Substitutions in a nanobody against a Blochmannia sulfurtransferase

The target was a sulfurtransferase from Blochmannia, possibly one domain of the full protein. Its site was mostly helical, with aromatic and other nonpolar side chains set among charged and polar ones. All structures and binding effects here are model predictions, and experiments might show something different.

Target sequence: MNQDKTNIITDLNGYLINTQDWNEKIAIKLAQSEGIILNSIHWKIIYFVRMFYQEYSMFPKIQTLINIIATQHNQKKGNSRYLIQLFPKKSVAQQIAKIAGLPKPKKCL

Starting nanobody: QVQLQESGGGLVQPGGSLRLSCAASGTILSDMGHGWYRQAPGKERELVASIFSGGVTIYAESVEGRFTISRDNVKNTLYLQMNSLKPEDTAMYYCRDYLTRSWGQGTQVTVSS

A model of the two together, with the target as the first chain:
Amino acid sequence: MNQDKTNIITDLNGYLINTQDWNEKIAIKLAQSEGIILNSIHWKIIYFVRMFYQEYSMFPKIQTLINIIATQHNQKKGNSRYLIQLFPKKSVAQQIAKIAGLPKPKKCL
Amino acid sequence: QVQLQESGGGLVQPGGSLRLSCAASGTILSDMGHGWYRQAPGKERELVASIFSGGVTIYAESVEGRFTISRDNVKNTLYLQMNSLKPEDTAMYYCRDYLTRSWGQGTQVTVSS
Repeated sequence: MNQDKTNIITDLNGYLINTQDWNEKIAIKLAQSEGIILNSIHWKIIYFVRMFYQEYSMFPKIQTLINIIATQHNQKKGNSRYLIQLFPKKSVAQQIAKIAGLPKPKKCL
Repeated sequence: QVQLQESGGGLVQPGGSLRLSCAASGTILSDMGHGWYRQAPGKERELVASIFSGGVTIYAESVEGRFTISRDNVKNTLYLQMNSLKPEDTAMYYCRDYLTRSWGQGTQVTVSS
């Protein structure tokens, strides 16, 4: 069996098994499996949620993500709509967490 | 263990500029990135700017367009260029290494006439 440093091991739901293995190349492949080609705004969100999780051991509220990116576009255009355009599957938080190599977000405690 | 030392703070008039430096030792820079935080009296420490692998940067809304974070990997030094300073930028500024979760001791920035 050939060992390949680009091999990605995920659970059945697409979450990275070993979060320490995460890097930008892995993130691109995880995003491709979600049907997403990462752009500069995607990367800002991904790095922010990874840093936030490192700092607080929790996934940020969706409103926090909206606020972080609000200045990247015309602020008056539905910021939550823009986030859904970036991460279009039915759970934006879960899609972001998969790509960012973070655990599945839990519902509000 | 990483050691972080901030410098470059001081007293400056509104509209002025400062360049903060954070010298890192005892660590290898990582994909997790680095950041500048600040804490004004009576307030919680807040993110100012982060820099990650590939030069990806994030800024707090209050400093967007005025501050620039950068890194010199040869000198192992993180920088914060602060332009168009306002009194509300007055705070103790800290650098942080996200991998080791290390903080520097801080450097004071005071913006007043």

Numbering is sequential along each chain and follows no antibody scheme. Every substitution was in the nanobody, and each candidate was compared with the parent, meaning the best design up to that point.

1. G54L replaced a CDR2 glycine that had no steady contact with the target. The predicted verdict was a gain, and this candidate became the parent. The leucine rested against target E24 and W43, probably covering surface that glycine had left exposed.

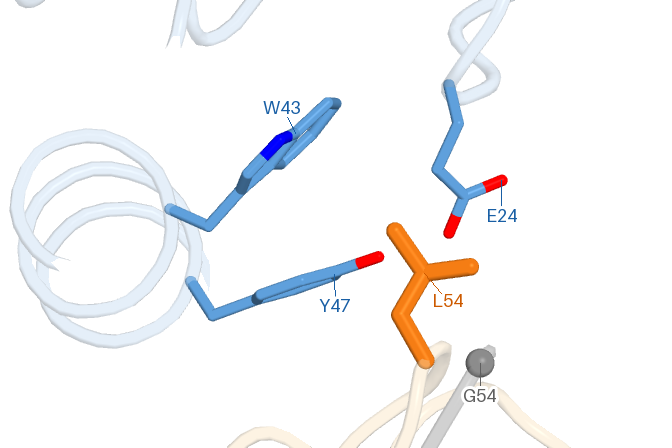
G54L beside target E24, W43 and Y47, with the old side chain gray, the new one orange and target residues blue. In every panel, a dashed line is a polar contact in that particular model; some don't hold up in repeat predictions, and the text doesn't count them.

2. L54V shortened the leucine lying against target E24 and W43. Predicted binding trailed the parent's by a wide margin, and no reliable pose emerged. Valine may have lacked the reach, and its branching next to the backbone may have suited this turn less well than either leucine or glycine.

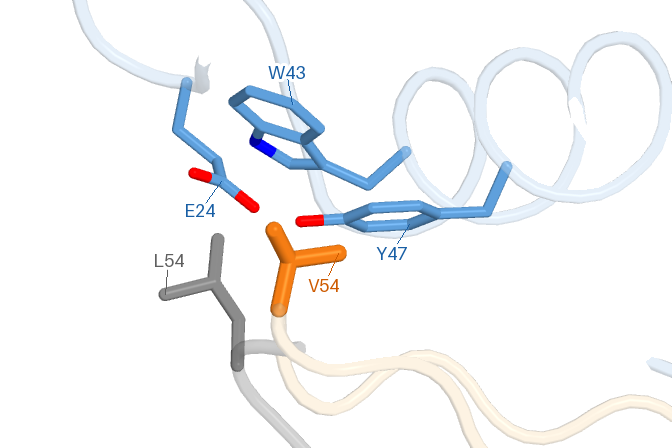
L54V laid onto the parent's pose, with target E24, W43 and Y47.

3. D31S changed a CDR1 aspartate that made no steady contact but had sat near target E24 in the starting model. This improved predicted binding and was carried forward. The serine only grazed target W22, E24, Y47 and R50, so the benefit probably came from removing a negative charge near E24.

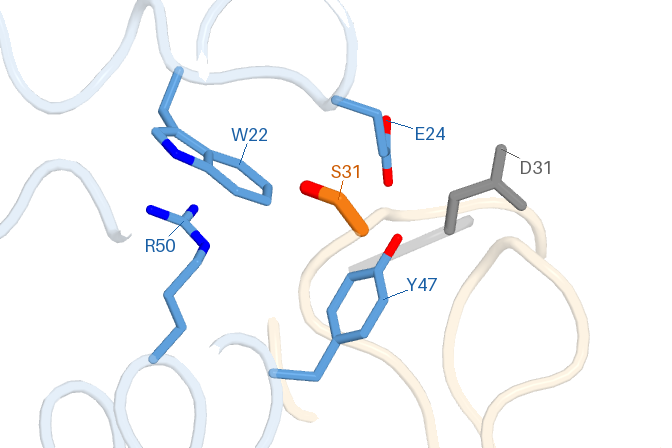
D31S with the parent laid onto the new pose, near target W22, E24, Y47 and R50.

4. S53F replaced a CDR2 serine that hydrogen-bonded to target E24 and lay against Y47. The computed verdict was a large loss, with no dependable pose. Phenylalanine could not donate that hydrogen bond, and its rigid ring may have crowded the space.

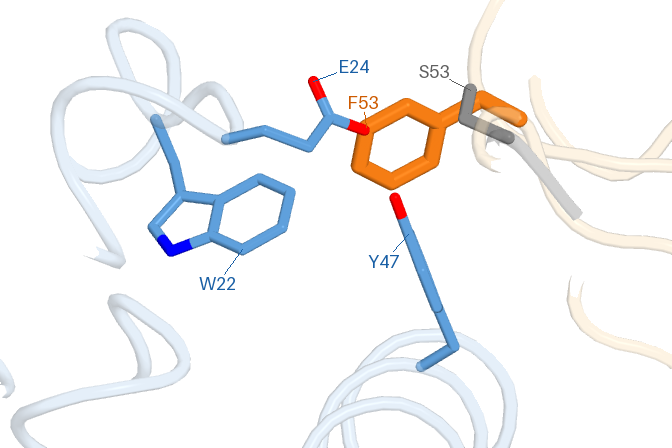
S53F laid onto the parent's pose, with target W22, E24 and Y47.

5. L99F changed a CDR3 leucine whose backbone hydrogen-bonded to target Q54. Predicted binding resembled that of the parent, which was kept. The phenylalanine only brushed Q54, suggesting that a larger side chain had little to gain here.

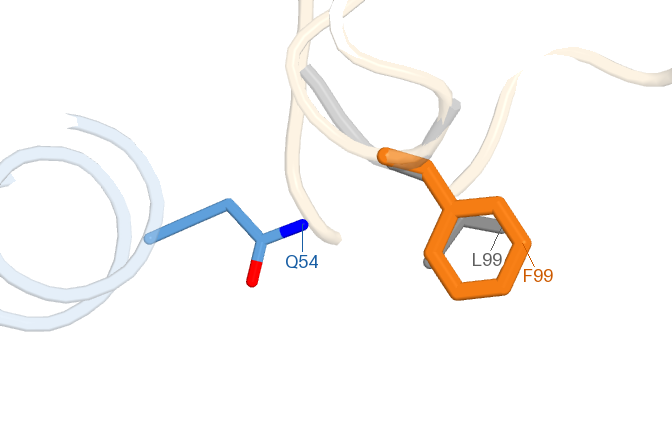
L99F beside target Q54.

6. I58T altered a CDR2 isoleucine that sat against target F48 and Q72. It sharply reduced predicted binding and left the pose uncertain. Threonine is also branched, but smaller and polar, so it was probably a poor partner for the F48 ring.

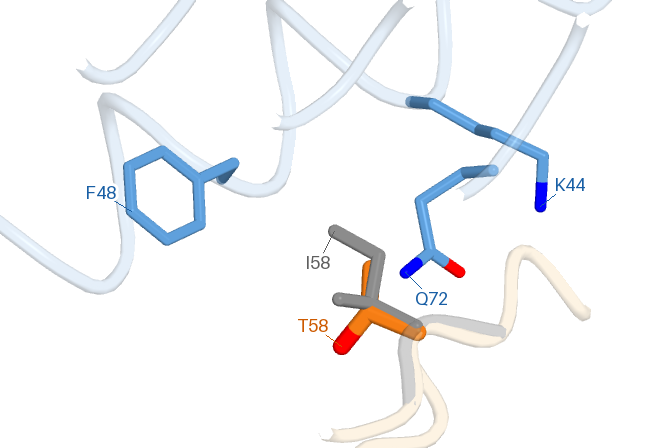
I58T laid onto the parent's pose, with target K44, F48 and Q72.

7. F52L removed the CDR2 ring that lay against target Y47 and M51. The predicted verdict was a heavy loss, and the complex could not be modelled with confidence. Leucine kept the hydrophobic character, so the size and flat face of the ring likely mattered.

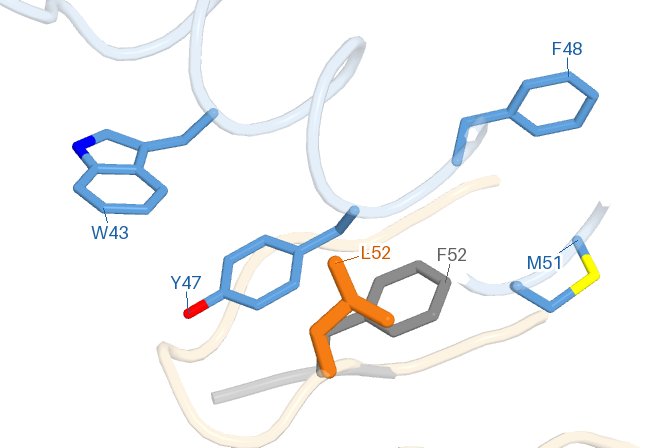
F52L laid onto the parent's pose, with target W43, Y47, F48 and M51.

8. R96D reversed the charge of a CDR3 arginine that formed a salt bridge with target E55. Modelled binding fell far behind the parent's, with no convincing pose. The substitution presumably traded an attraction for repulsion between two acids.

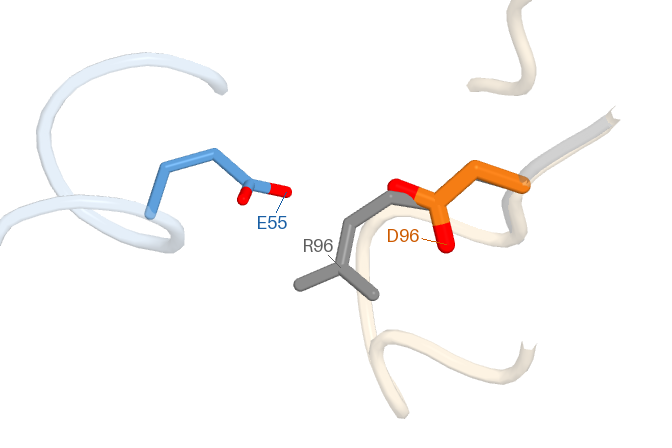
R96D laid onto the parent's pose, with target E55.

9. R101Y replaced a CDR3 arginine that hydrogen-bonded to the backbone of target Q54. It greatly reduced predicted binding, and no trustworthy pose was found. Tyrosine probably could not match the way arginine's long, flexible side chain presented donors to a backbone carbonyl.

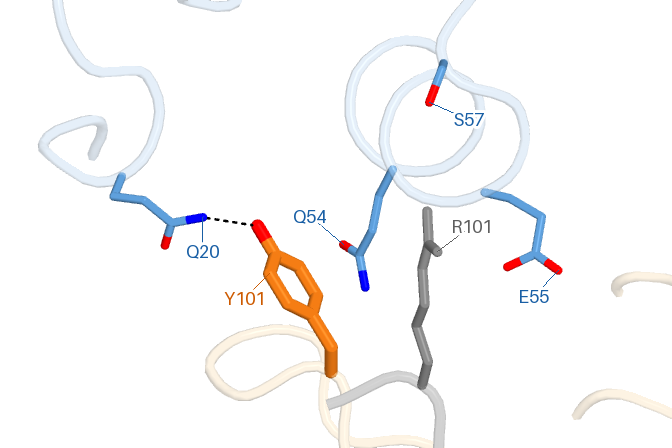
R101Y with target Q20, Q54, E55 and S57.

10. T57G removed the side chain of a CDR2 threonine whose backbone hydrogen-bonded to target K44. The computed verdict was a large loss, without a reliable pose. Glycine can make the same backbone bond, so its extra flexibility may have unsettled the strand that positioned it.

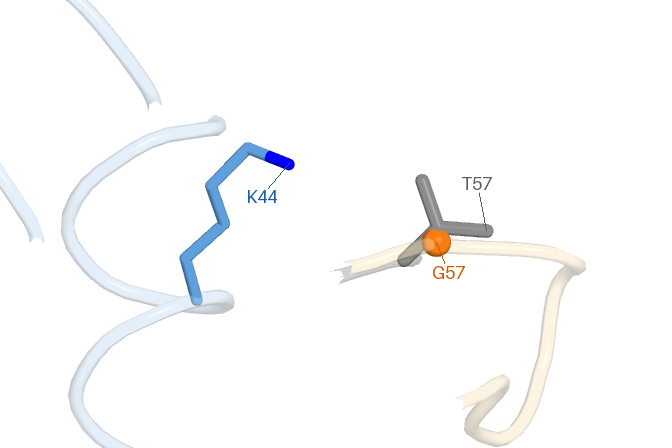
T57G laid onto the parent's pose, with target K44.

11. S53K changed the serine that hydrogen-bonded to target E24 and touched Y47. Predicted binding surpassed the parent's, and this candidate took its place. The lysine made only slight contact with E24 and Y47. Elsewhere, nanobody framework residue E64 gained contact with target T71, while nanobody I58 lost touch with target Q72. A positive charge near E24 may have helped, but these contacts did not clearly explain the gain.

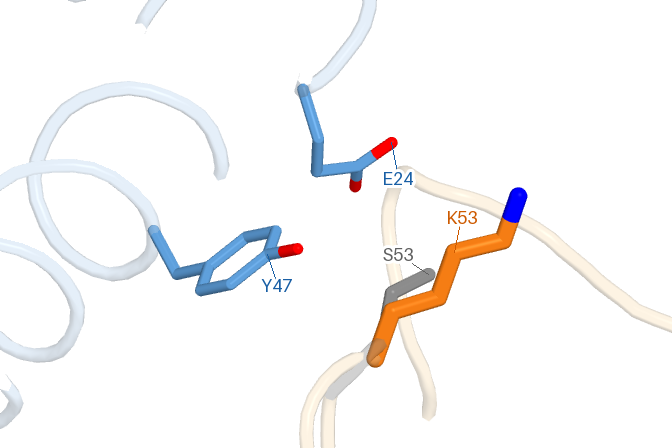
S53K beside target E24 and Y47.

12. Y98I replaced a CDR3 tyrosine that lay against target M51 and E55 and hydrogen-bonded through its backbone to Q54. It did essentially nothing to predicted binding and was not adopted. Isoleucine kept those interactions and also leaned on Q54, while nanobody Y37 gained a hydrogen bond to E55. An aromatic ring appeared unnecessary here.

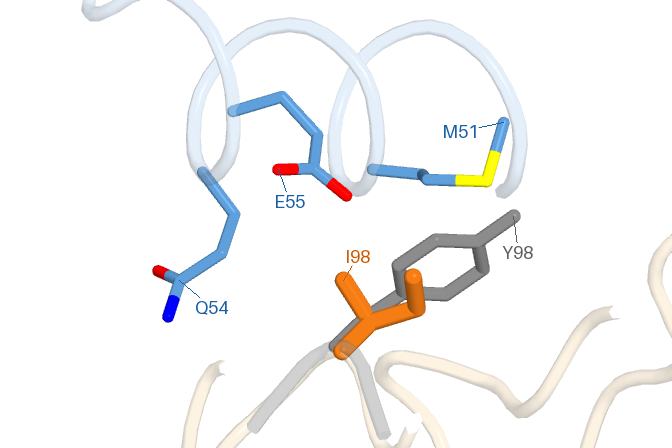
Y98I with target M51, Q54 and E55.

13. V56Q changed a CDR2 valine nestled against target W43, K44 and Y47. The predicted verdict was a large loss. Glutamine still touched K44 and Y47 but not W43, and nanobody Y98 lost contact with target E55. A new salt bridge from nanobody K53 to target E24 did not compensate. A polar amide probably suited this aromatic patch poorly.

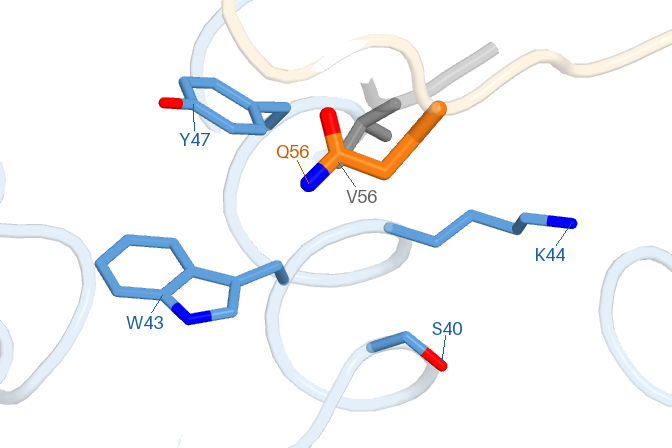
V56Q with target S40, W43, K44 and Y47.

14. S31A removed the hydroxyl from the serine that lightly touched target E24 and Y47. Predicted binding trailed that of the parent. Alanine made no steady contact, and neighboring nanobody M32 lost its contacts with target R50 and Q54, although the K53 salt bridge to E24 appeared again. The hydroxyl may have helped position CDR1, so lacking a negative charge was apparently not the whole story.

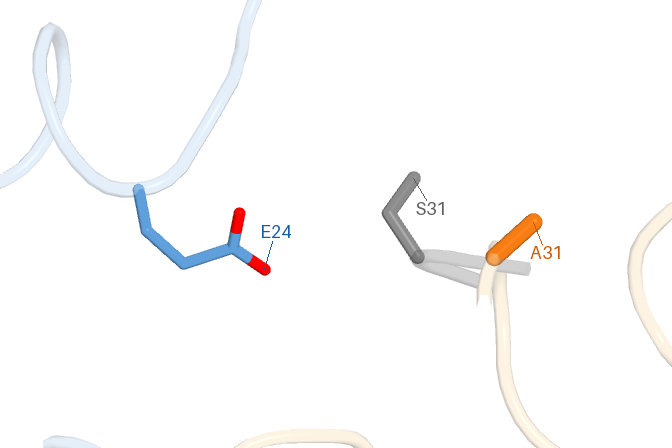
S31A near target E24.

15. F52L was tried again, now on the parent carrying K53, where the phenylalanine still lay against target Y47 and M51. It strongly reduced predicted binding. This time a pose was obtained, with leucine touching F48 and M51 but not Y47. Nanobody V56 also lost Y47, and nanobody T57 lost its backbone bond to target K44. The ring seemed to help seat the surrounding CDR2 residues.

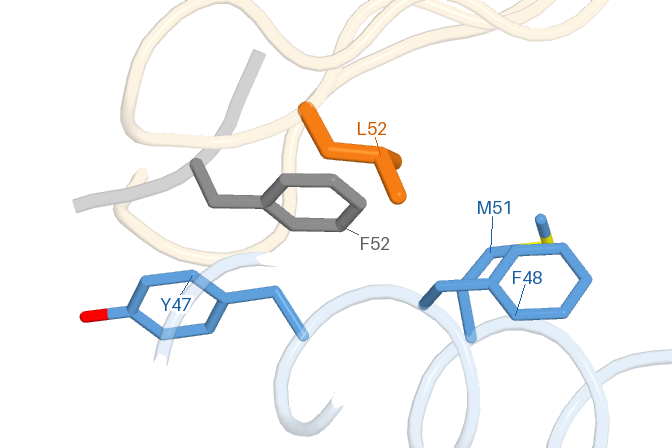
F52L with target Y47, F48 and M51.

16. K53Y replaced the lysine that grazed target E24 and Y47. The computed verdict was a large loss, with no dependable pose. Both phenylalanine and tyrosine had now fared badly here, suggesting that the space accepted a small or flexible polar side chain but not a rigid ring.

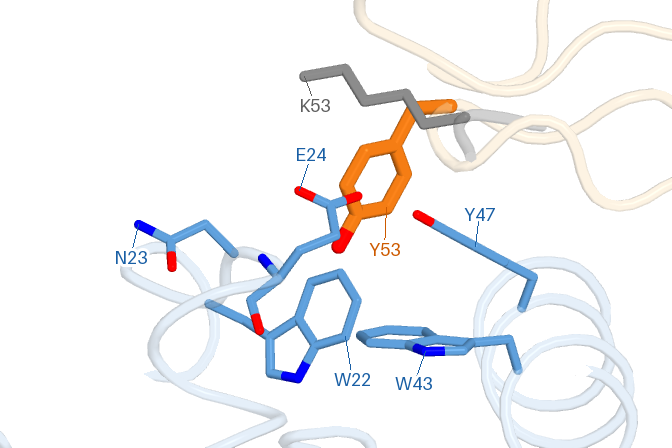
K53Y laid onto the parent's pose, with target W22, N23, E24, W43 and Y47.

17. V56D put an acid in place of the valine lying against target W43, K44 and Y47. Predicted binding trailed far behind the parent's, and the pose was uncertain. Even with K44 nearby, burying a charge against two aromatic rings was probably costly, in line with the glutamine result.

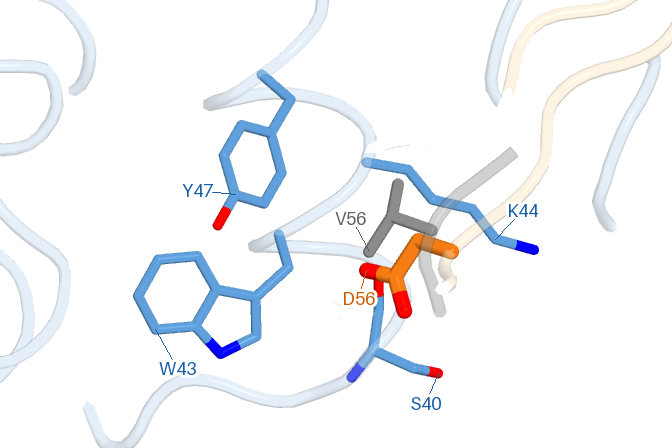
V56D with target S40, W43, K44 and Y47.

18. F52I exchanged the ring against target Y47 and M51 for a branched aliphatic side chain. It greatly reduced predicted binding. Isoleucine touched Y47, F48 and M51, but the pose shifted, with nanobody M32 losing target R50 and Q54 and nanobody V56 losing target Y47. Touching the same residues apparently did not reproduce phenylalanine's fit.

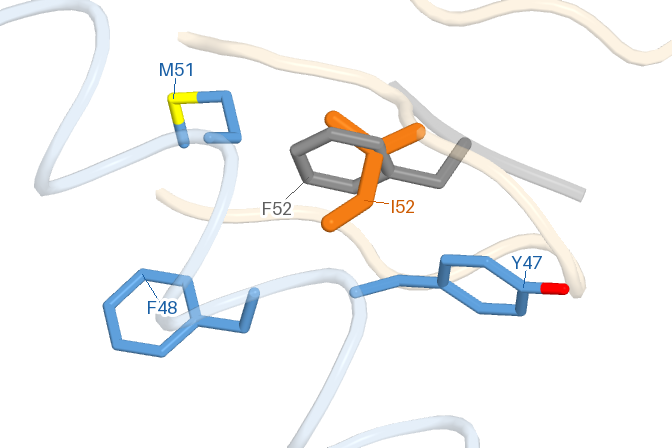
F52I with the parent laid onto the new pose, near target Y47, F48 and M51.

The best design was candidate 11, which carried G54L, D31S and S53K. It was predicted to bind far better than the starting nanobody, and its interface was modelled with confidence.

Final nanobody: QVQLQESGGGLVQPGGSLRLSCAASGTILSSMGHGWYRQAPGKERELVASIFKLGVTIYAESVEGRFTISRDNVKNTLYLQMNSLKPEDTAMYYCRDYLTRSWGQGTQVTVSS

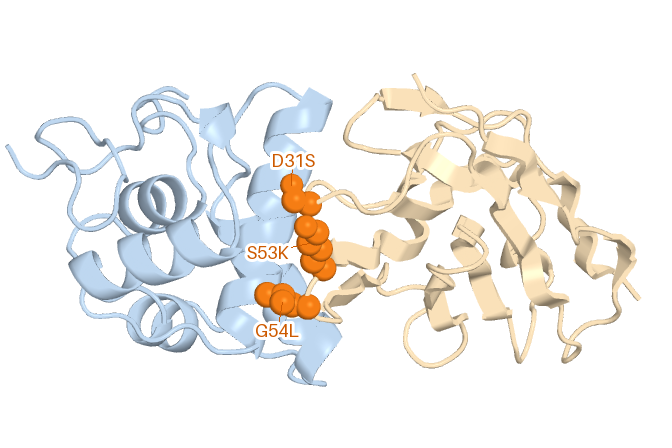
The whole final complex, with the target pale blue, the nanobody pale orange and the side chains that differ from the start as orange spheres.

The predictions favored a closely fitted, nonpolar CDR2 over target W43, Y47, F48 and M51. In the nanobody, that meant an aromatic ring at 52, leucine's reach at 54, valine at 56 and isoleucine at 58, with threonine at 57 supporting a backbone bond to target K44. Near target E24, they favored a small, neutral polar residue at nanobody position 31 and lysine at 53. Around target Q54 and E55, they favored keeping the CDR3 arginines at 96 and 101, while positions 98 and 99 each tolerated the one hydrophobic alternative tried.

The changes to avoid, on these predictions, were acids facing target E24 or E55 and, in the nanobody, rings at 53 or 101, aliphatic replacements at 52, valine at 54, polar side chains at 56 or 58, and glycine at 57.